Side-chain swaps in an antibody Fv against a bacterial protein

The target is a bacterial protein annotated as a large polyvalent protein associated domain-containing protein, and the sequence used here may be just one domain of it. The binder is an antibody Fv, made of heavy chain (HC) and light chain (LC) variable domains. All structures and outcomes here are a model's predictions, not laboratory measurements.

Target sequence: MSEQKCRKVYVPVNLDVDAEGNIRPRLIRWIDGRVYEIDRLKHKCRAASTKVGGCGIRYTVMIGGHESFLYNEDEKWFVEAKEQCL

Starting design: VH: QVQLQQSGPRLVRPSQTLSLTCAISGDSVSSTSSIWSWIRQSPSRGLEWLGRTYYVTRFSNDYAVSVKSRITVNPDTSRNQFTLQLNSVTPEDTALYYCARIRVEILDPFTGLDYWGQGTLVTVSS VL: QSALTQPASVSGSPGQSITISCTGTSSDIGAFDFVSWYQQHPDKAPKVLLYEVSKRASGVSSRFSGSKSGNTASLTISGLQAEDQADYHCSSIARNSPLVFGGGTKLTVL

Backbone model:
């Protein structure tokens, strides 16, 4: 089974924005209060989320050695959270 | 197989510090897939979450509001354990104390508390 | 006291189905789909039965099922057996705490 069910989860984010307007996400606060500090930004592009819908600027980030997608959809930020099914 | 083994004194006098240790085997206290928690149980309050420690890029802690001014949870990677310190105890802190694990993935829903220590009944009295 | 409300006790006969309720608020059960249920036999640590409202932990019988409507979660045990006699606890994420518990329910199998 290669396809993972996901849901759209809007999350608080902490951002750095440089003098030229470039955004670097710094951390995400998860729904259970945990803080995910972002190790680095690998890439960004305009993209749609085919898993959970929505489009905007997709940030490819590393969190604790794992690659994740963080979307800026018109200044609302979301992730594709895994949904476990039986 | 994950096992959580608790240790610490069973009698503590009022105003002193309660200290308990939870030794982990079959997992790592620094695992990014686990949250390490302290819970206590008393007849009057039932199960009560006290605090947790977890590692993503560093250890972070969260504590229950009711004990936040008195509690510390310390991970120890060299001994693969985590400790509970609860300062200035009163008889109301008498309870059965448990350590427990929640299994998680990064940006994923977490499970319930899937592994528990054996429990330590701590009595606070003169 | 407990952040979530459970009945103090419920009873049933072997083979019957029983349901244990767990009622919170719009700040916990109503806000999140992260309810868990635990079974606790005398002198034992709790054992997780369900998480995320309705998902069964590994090795847990399909006789245990869970649901949620509004601010109330429910644990249903079908085909009640003598070994189901235990205390049952619910838990949830809350906006002000990573984890809150119900007061517990003693299930007696008659």
């Amino acid at each position: 089974m290669s396809e993972q069910k996901c849901r759209k989860v809007y999350v608080p984010v902490n951002l750095d924005v440089d003098a030229e307007g470039n955004i670097r996400p710094r951390l995400i606060r998860w729904i259970d209060g945990r803080v995910y500090e972002i190790d680095r930004l690998k890439h960004k592009c305009r993209a749609a989320s085919t898993k959970v819908g929505g489009c905007g600027i997709r940030y490819t980030v590393m969190i604790g050695g794992h690659e994740s997608f963080l979307y800026n959809e018109d200044e609302k930020w979301f992730v594709e959270a895994k949904e476990q099914c039986l | 197989q994950v096992q959580l083994q608790q240790s610490g004194p069973r009698l503590v006098r009022p105003s002193q510090t309660l200290s308990l240790t939870c030794a982990i085997s079959g997992d790592s206290v620094s695992s990014t897939s686990s949250i390490w928690s302290w819970i206590r149980q008393s007849p009057s309050r039932g199960l009560e979450w006290l605090g947790r420690t977890y590692y993503v890029t560093r250890f972070s802690n969260d504590y229950a509001v009711s004990v936040k001014s008195r509690i510390t949870v310390n991970p120890d990677t060299s001994r693969n354990q985590f400790t509970l310190q609860l300062n200035s105890v009163t008889p109301e802190d008498t309870a059965l104390y448990y350590c427990a694990r929640i299994r998680v993935e990064i940006l994923d829903p977490f499970t319930g508390l899937d592994y528990w220590g054996q429990g330590t009944l701590v009595t606070v009295s003169s | 006291q407990s952040a979530l409300t459970q009945p103090a006790s419920v009873s049933g006969s072997p083979g019957q189905s029983i349901t244990i309720s767990c009622t919170g608020t719009s700040s916990d059960i109503g806000a999140f789909d992260f309810v868990s249920w635990y079974q606790q036999h005398p002198d034992k640590a709790p054992k997780v039965l369900l998480y995320e409202v309705s998902k069964r932990a590994s090795g847990v019988s399909s006789r245990f099922s869970g649901s949620k409507s509004g601010n109330t979660a429910s644990l249903t045990i079908s085909g009640l057996q003598a070994e189901d006699q235990a205390d049952y606890h619910c838990s949830s994420i809350a906006r002000n705490s990573p984890l809150v518990f119900g007061g517990g329910t003693k299930l007696t199998v008659l």

Residues are numbered sequentially along each chain, not by an antibody scheme. In the starting design, the third HC loop lays Ile106 and Leu107 on a largely hydrophobic patch formed by target Trp30, Tyr36, Ile63, His66 and Val79. The second HC loop runs beside the target from Asp32 to Glu37, where HC Arg58 makes a salt bridge. The LC touches target Ile31 and Asp32. Each mutant is built on and compared with the incumbent, the best design so far.

1. With isoleucine in place of HC Tyr54, predicted binding is far weaker. The tyrosine lies against target Arg34 and hydrogen-bonds to the backbone of target Val35, while the mutant cannot be placed reliably. Isoleucine offers neither a flat ring nor a hydroxyl, and its branched shape may also fit poorly.

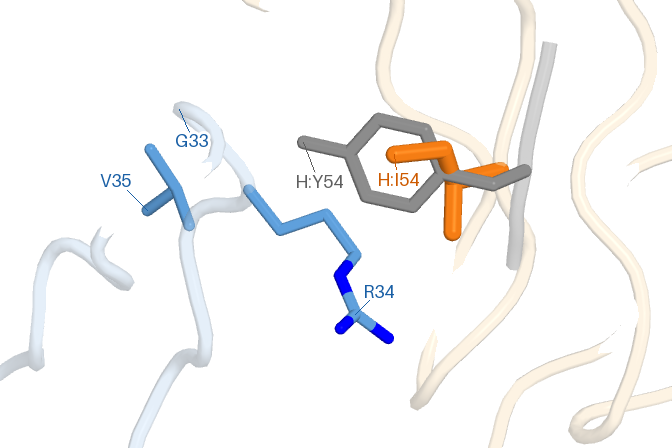
Isoleucine (orange) in place of HC Tyr54 (gray), with target Gly33, Arg34 and Val35 in blue. Each close-up shows one of several predicted models, with close polar atoms joined by dashes; the description keeps to bonds found in a majority of the models.

2. Asparagine in place of HC Val56 leaves predicted binding about the same. Both residues rest on target Tyr36, and asparagine adds a hydrogen bond to the target's Val35 backbone. That bond may only repay the cost of taking a polar group out of water. The incumbent keeps valine.

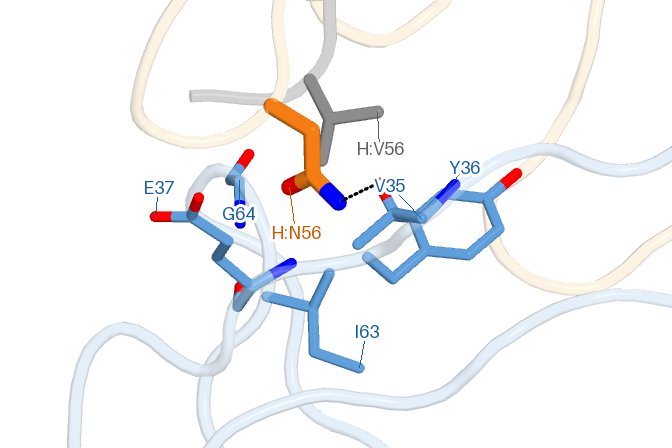
Asparagine in place of HC Val56, near target Val35, Tyr36 and Glu37.

3. This mutant has arginine in place of HC Tyr54 and tyrosine in place of HC Phe110. It is far less likely to bind, by the model. The original residues meet target Arg34 and Asp32, respectively, and no dependable pose emerges for their replacements. A positive charge beside target Arg34 could be repelled, but the effects of the swaps cannot be separated.

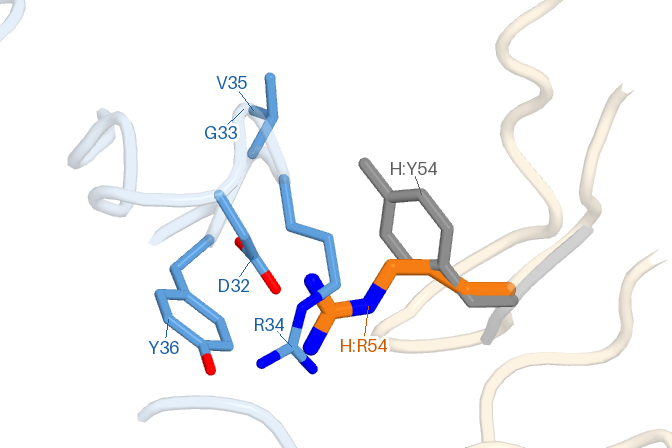
Arginine in place of HC Tyr54, overlaid on the earlier design's pose beside target Asp32 through Tyr36.

4. Isoleucine in place of HC Val56, together with serine in place of LC Phe34, makes little difference to predicted binding. Isoleucine keeps the contact with target Tyr36. Serine lets go of target Ile31, but LC Phe32 and LC Ile93 now settle against it, which may compensate. Neither swap is kept.

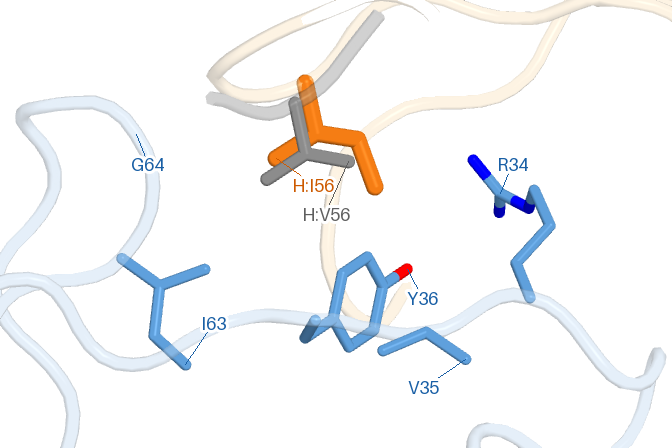
Isoleucine in place of HC Val56, near target Arg34, Tyr36 and Ile63.

5. Glutamine goes in place of HC Leu107 and glutamate in place of HC Asp108, and predicted binding is weaker. Leucine sits among target Trp30, Tyr36 and Val79, with its backbone hydrogen-bonded to that tyrosine, while aspartate leans on target Lys82. The mutant's pose is too uncertain to read. A polar amide plausibly suits the hydrophobic patch poorly, though either swap could contribute.

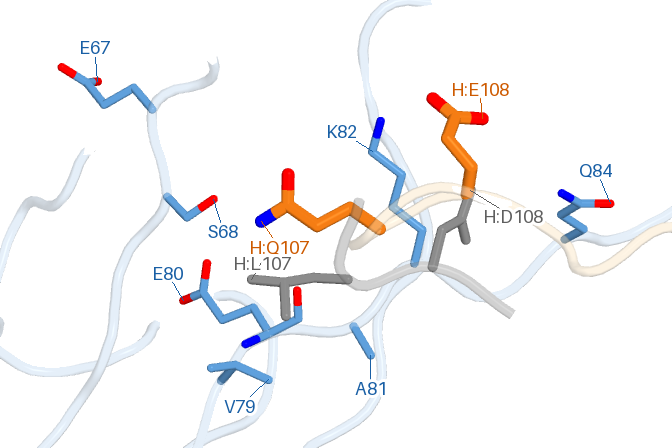
Glutamine in place of HC Leu107 and glutamate in place of HC Asp108, overlaid on the earlier design's pose near target Val79, Ala81 and Lys82.

6. Phenylalanine in place of HC Tyr54 makes the design less likely to bind, by the model. The ring remains, but the hydroxyl that reaches the target's Val35 backbone is gone, and the model no longer settles on a pose. This suggests that the hydrogen bond helps hold the starting interface together.

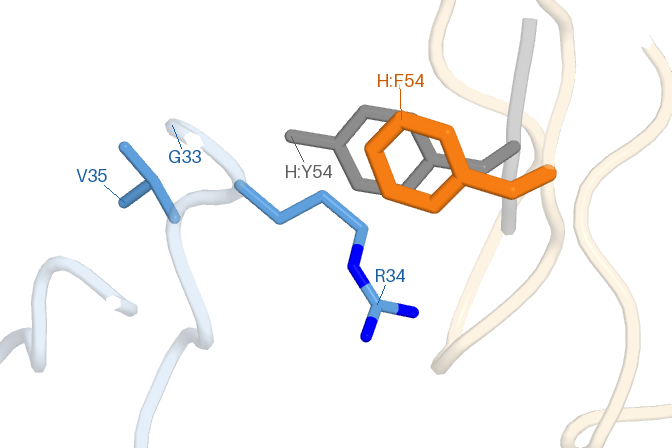
Phenylalanine in place of HC Tyr54, beside target Gly33, Arg34 and Val35.

7. With glycine in place of LC Phe32, predicted binding is essentially unchanged. The phenylalanine only grazes target Ile31, and glycine makes no lasting contact. Even a large side chain can apparently be spared when it touches so lightly, but with no gain the incumbent stays.

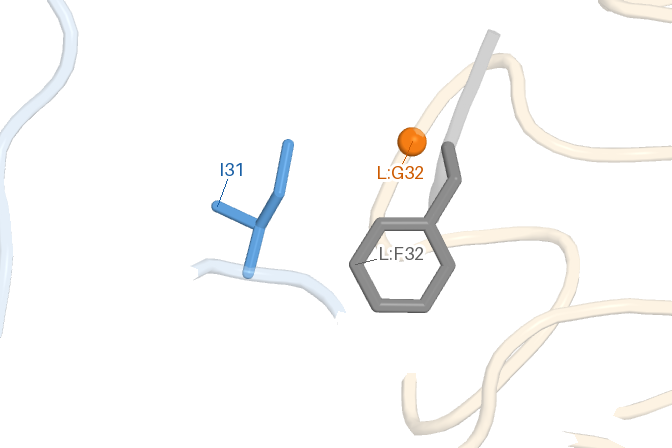
Glycine in place of LC Phe32, with target Ile31.

8. A mutant with glycine in place of LC Arg56 is about as likely to bind as the incumbent, by the model. Neither residue consistently reaches the target, so there seems to be little to lose or gain. Arginine stays.

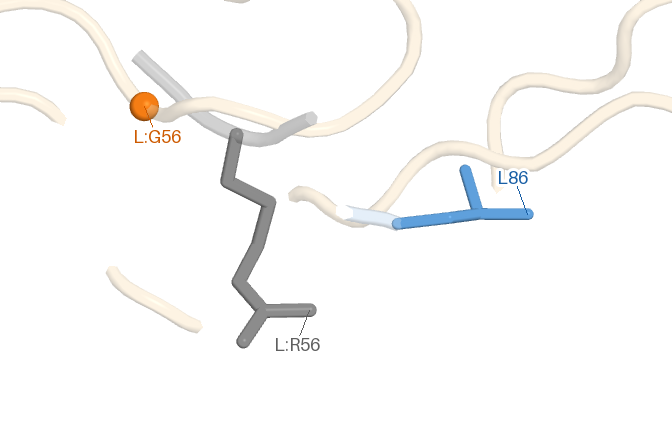
Glycine in place of LC Arg56, with target Leu86.

9. Glutamate in place of HC Asp108 is paired with histidine in place of HC Phe110, and predicted binding holds about level. Glutamate stays against target Lys82 and gains a hydrogen bond from its backbone to target Trp30, while histidine has looser contact with target Asp32 than phenylalanine does. Neither is kept. Since glutamate is tolerated in this pairing, the loss of HC Leu107 becomes the likelier problem in mutant 5.

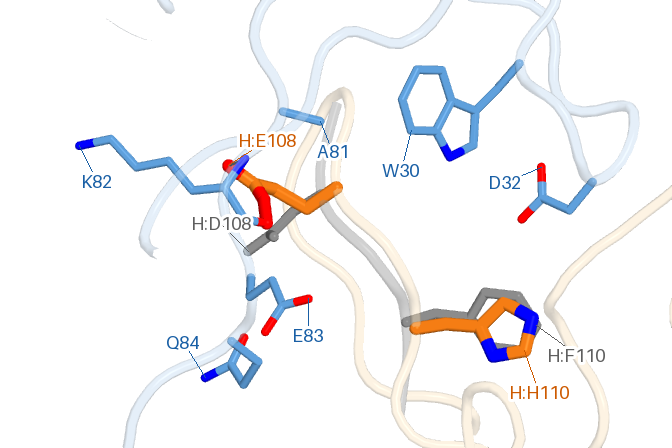
Glutamate in place of HC Asp108 and histidine in place of HC Phe110, near target Trp30, Asp32 and Lys82.

10. Asparagine in place of LC Lys55 brings no real change in predicted binding. Lysine skims target Glu83, Gln84 and Cys85, and the shorter asparagine brushes only the cysteine. Such glancing contacts seem to count for little, and the starting design remains the incumbent.

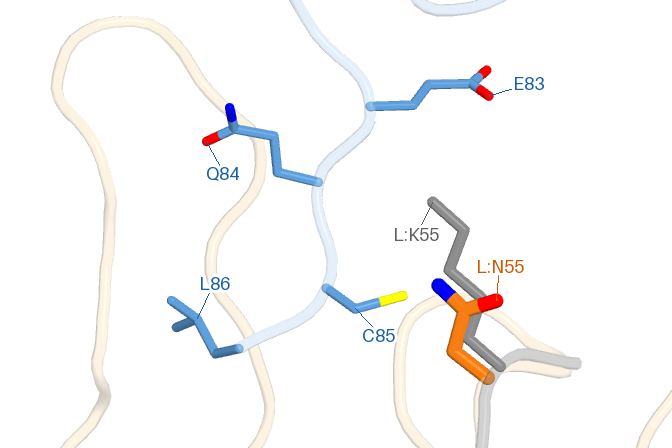
Asparagine in place of LC Lys55, beside target Glu83 through Leu86.

11. With alanine in place of HC Tyr54 and histidine in place of HC Thr57, predicted binding is weaker. Alanine is too small to reproduce the tyrosine's contacts with target Arg34 and Val35, and histidine may not preserve the threonine's hydrogen bond to target Glu37. Without a trustworthy pose or either swap tested alone, the blame cannot be divided.

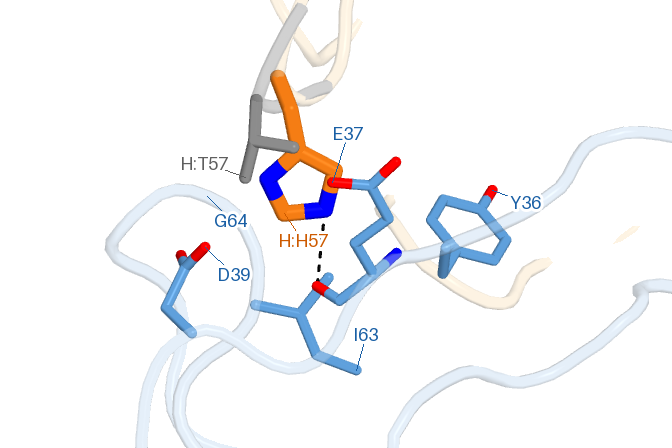
Histidine in place of HC Thr57, near target Tyr36, Glu37 and Asp39.

12. Glycine goes in place of HC Asp108, and predicted binding is stronger. The aspartate's contact with target Lys82 gives way to a hydrogen bond between the glycine backbone and target Trp30. Target Lys82 now forms a salt bridge with HC Glu105 and a backbone-to-backbone hydrogen bond with HC Leu107, and HC Pro109 meets target Cys85. Mutant 9 also bonds to target Trp30 without benefit, so the likelier explanation is that small, flexible glycine lets its neighbors fit better. This mutant becomes the incumbent.

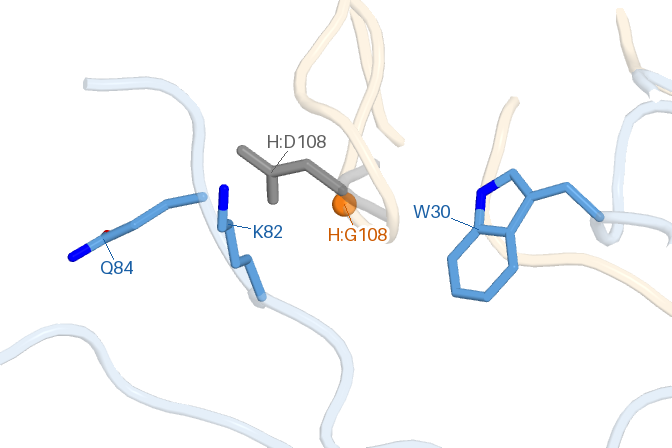
Glycine in place of HC Asp108, with target Trp30, Lys82 and Gln84.

13. Isoleucine in place of HC Phe110 makes the design more likely to bind, by the model. Both side chains rest against target Asp32, so the contacts do not explain the gain. The swap is carried forward alongside HC Gly108.

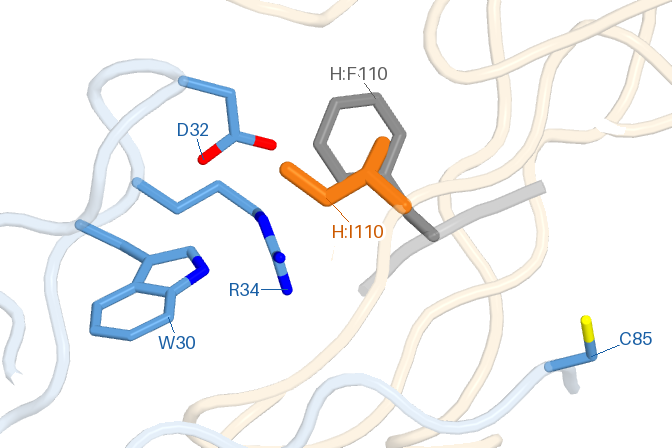
Isoleucine in place of HC Phe110, near target Trp30, Asp32 and Arg34.

14. This mutant carries tryptophan in place of HC Ile35 and phenylalanine in place of HC Thr111. Predicted binding is weaker. Tryptophan keeps the contact with target Arg34 and adds a hydrogen bond to target Asp32, and LC Ile93 picks up target Ile31. Neither residue at HC position 111 holds on to the target. The added contacts do not account for the loss, though the extra bulk might strain the loops. The incumbent stands.

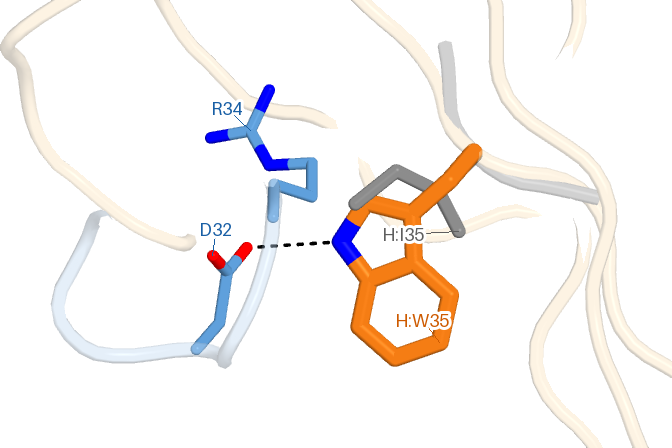
Tryptophan in place of HC Ile35, with target Asp32 and Arg34.

15. With phenylalanine in place of HC Tyr54 and leucine in place of HC Pro109, predicted binding is stronger. Phenylalanine stays on target Arg34 but gives up the bond to target Val35. Where proline touches target Lys82 and Gln84, leucine nestles against target Arg7, Ala81, Lys82 and Glu83, and its backbone hydrogen-bonds to target Gln84 and the Lys82 backbone. Nearby, HC Glu105 engages target Gln84 and HC Ile106 meets target Ile63, while HC Val104 leaves target Arg34. Unlike proline, leucine has a backbone NH to donate, and a firmer hold here might make the hydroxyl missed in mutant 6 dispensable. Leucine is not tested alone, however, so the gain belongs to the pair, and both swaps join the incumbent.

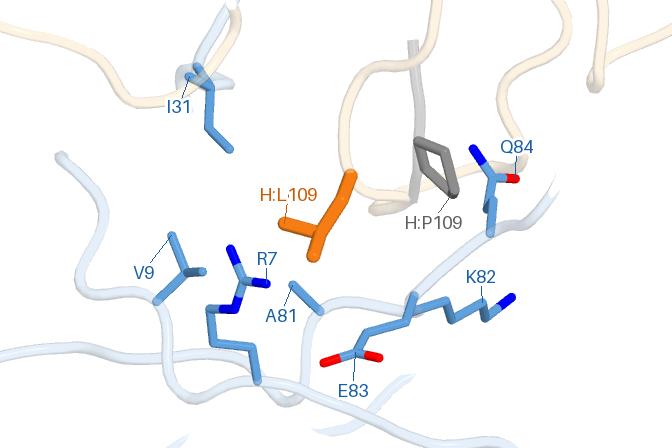
Leucine in place of HC Pro109, among target Arg7, Ala81, Lys82, Glu83 and Gln84.

16. Phenylalanine in place of LC Tyr51 gives weaker predicted binding. This framework tyrosine lies against target Cys85 and Leu86 and hydrogen-bonds to the target backbone at Gln84 and Leu86. Phenylalanine still covers that stretch but cannot make the bonds, which points to the hydroxyl as an anchor for the target's tail. Tyrosine stays.

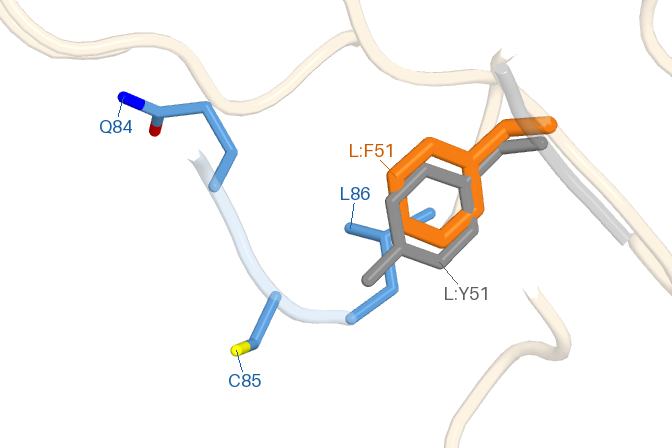
Phenylalanine in place of LC Tyr51, with target Gln84, Cys85 and Leu86.

17. Isoleucine in place of HC Val56 comes with tyrosine in place of HC Thr111, and the mutant is less likely to bind, by the model. Contact with target Tyr36 survives at HC position 56, but tyrosine loses the threonine's contact with target Leu86. HC Glu105 also loses its salt bridge to target Lys82 and its hold on target Gln84, although HC Val104 returns to target Arg34. Isoleucine is tolerated in mutant 4, so a loop disturbed by the bulky tyrosine is a plausible but unproven cause. Neither swap is kept.

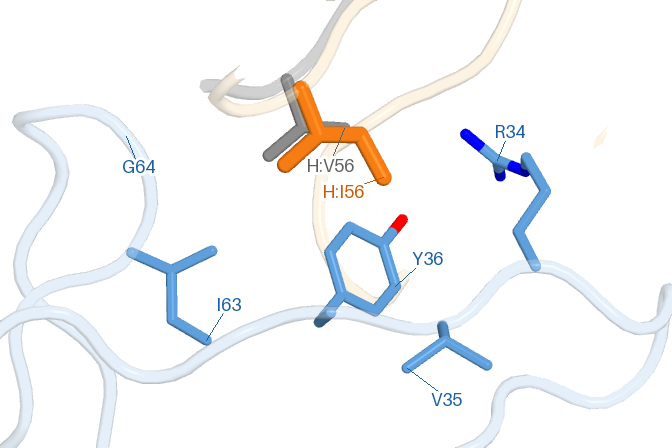
Isoleucine in place of HC Val56, beside target Val35, Tyr36 and Ile63.

The best design of the series is mutant 15, whose predicted binding is far stronger than the starting design's and whose interface is modelled with confidence. It differs from the start only in the HC, with phenylalanine in place of Tyr54, glycine in place of Asp108, leucine in place of Pro109 and isoleucine in place of Phe110.

Final design: VH: QVQLQQSGPRLVRPSQTLSLTCAISGDSVSSTSSIWSWIRQSPSRGLEWLGRTFYVTRFSNDYAVSVKSRITVNPDTSRNQFTLQLNSVTPEDTALYYCARIRVEILGLITGLDYWGQGTLVTVSS VL: QSALTQPASVSGSPGQSITISCTGTSSDIGAFDFVSWYQQHPDKAPKVLLYEVSKRASGVSSRFSGSKSGNTASLTISGLQAEDQADYHCSSIARNSPLVFGGGTKLTVL

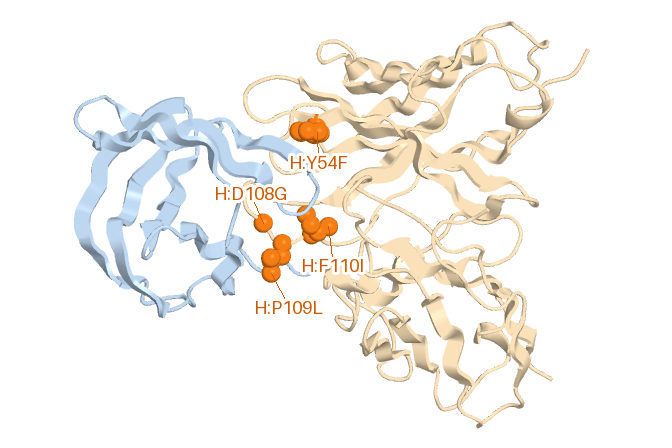
The whole final complex, with the target in pale blue, the binder in pale orange and the side chains that differ from the start as orange spheres.

Against this target, the predictions favor a third HC loop that combines hydrophobic side chains with a backbone free to make hydrogen bonds. HC Ile106 and Leu107 cover the patch around target Trp30, Tyr36 and Ile63. Glycine is preferred at HC position 108 and isoleucine at 110, and the best design has leucine between them, pairing its backbone with target Lys82. The acidic HC Glu105 complements that same lysine.

Around this core, the predictions favor an aromatic ring at HC position 54 against target Arg34: tyrosine in the starting interface, with phenylalanine succeeding only alongside the altered third loop. They also favor tyrosine at LC position 51, where the hydroxyl holds the backbone of the target's tail. Salt bridges from HC Arg58 to target Glu37 and from LC Glu52 to target Arg7 appear in the best design, though no swap tests them. HC position 56 and LC positions 32, 34, 55 and 56 accept the swaps tried on the starting design without predicted benefit.

The predictions argue against non-aromatic residues at HC position 54 and against removing the hydroxyl of LC Tyr51. More tentatively, because the evidence comes from paired swaps, they disfavor a polar residue at HC position 107 and large aromatics at HC positions 35 and 111.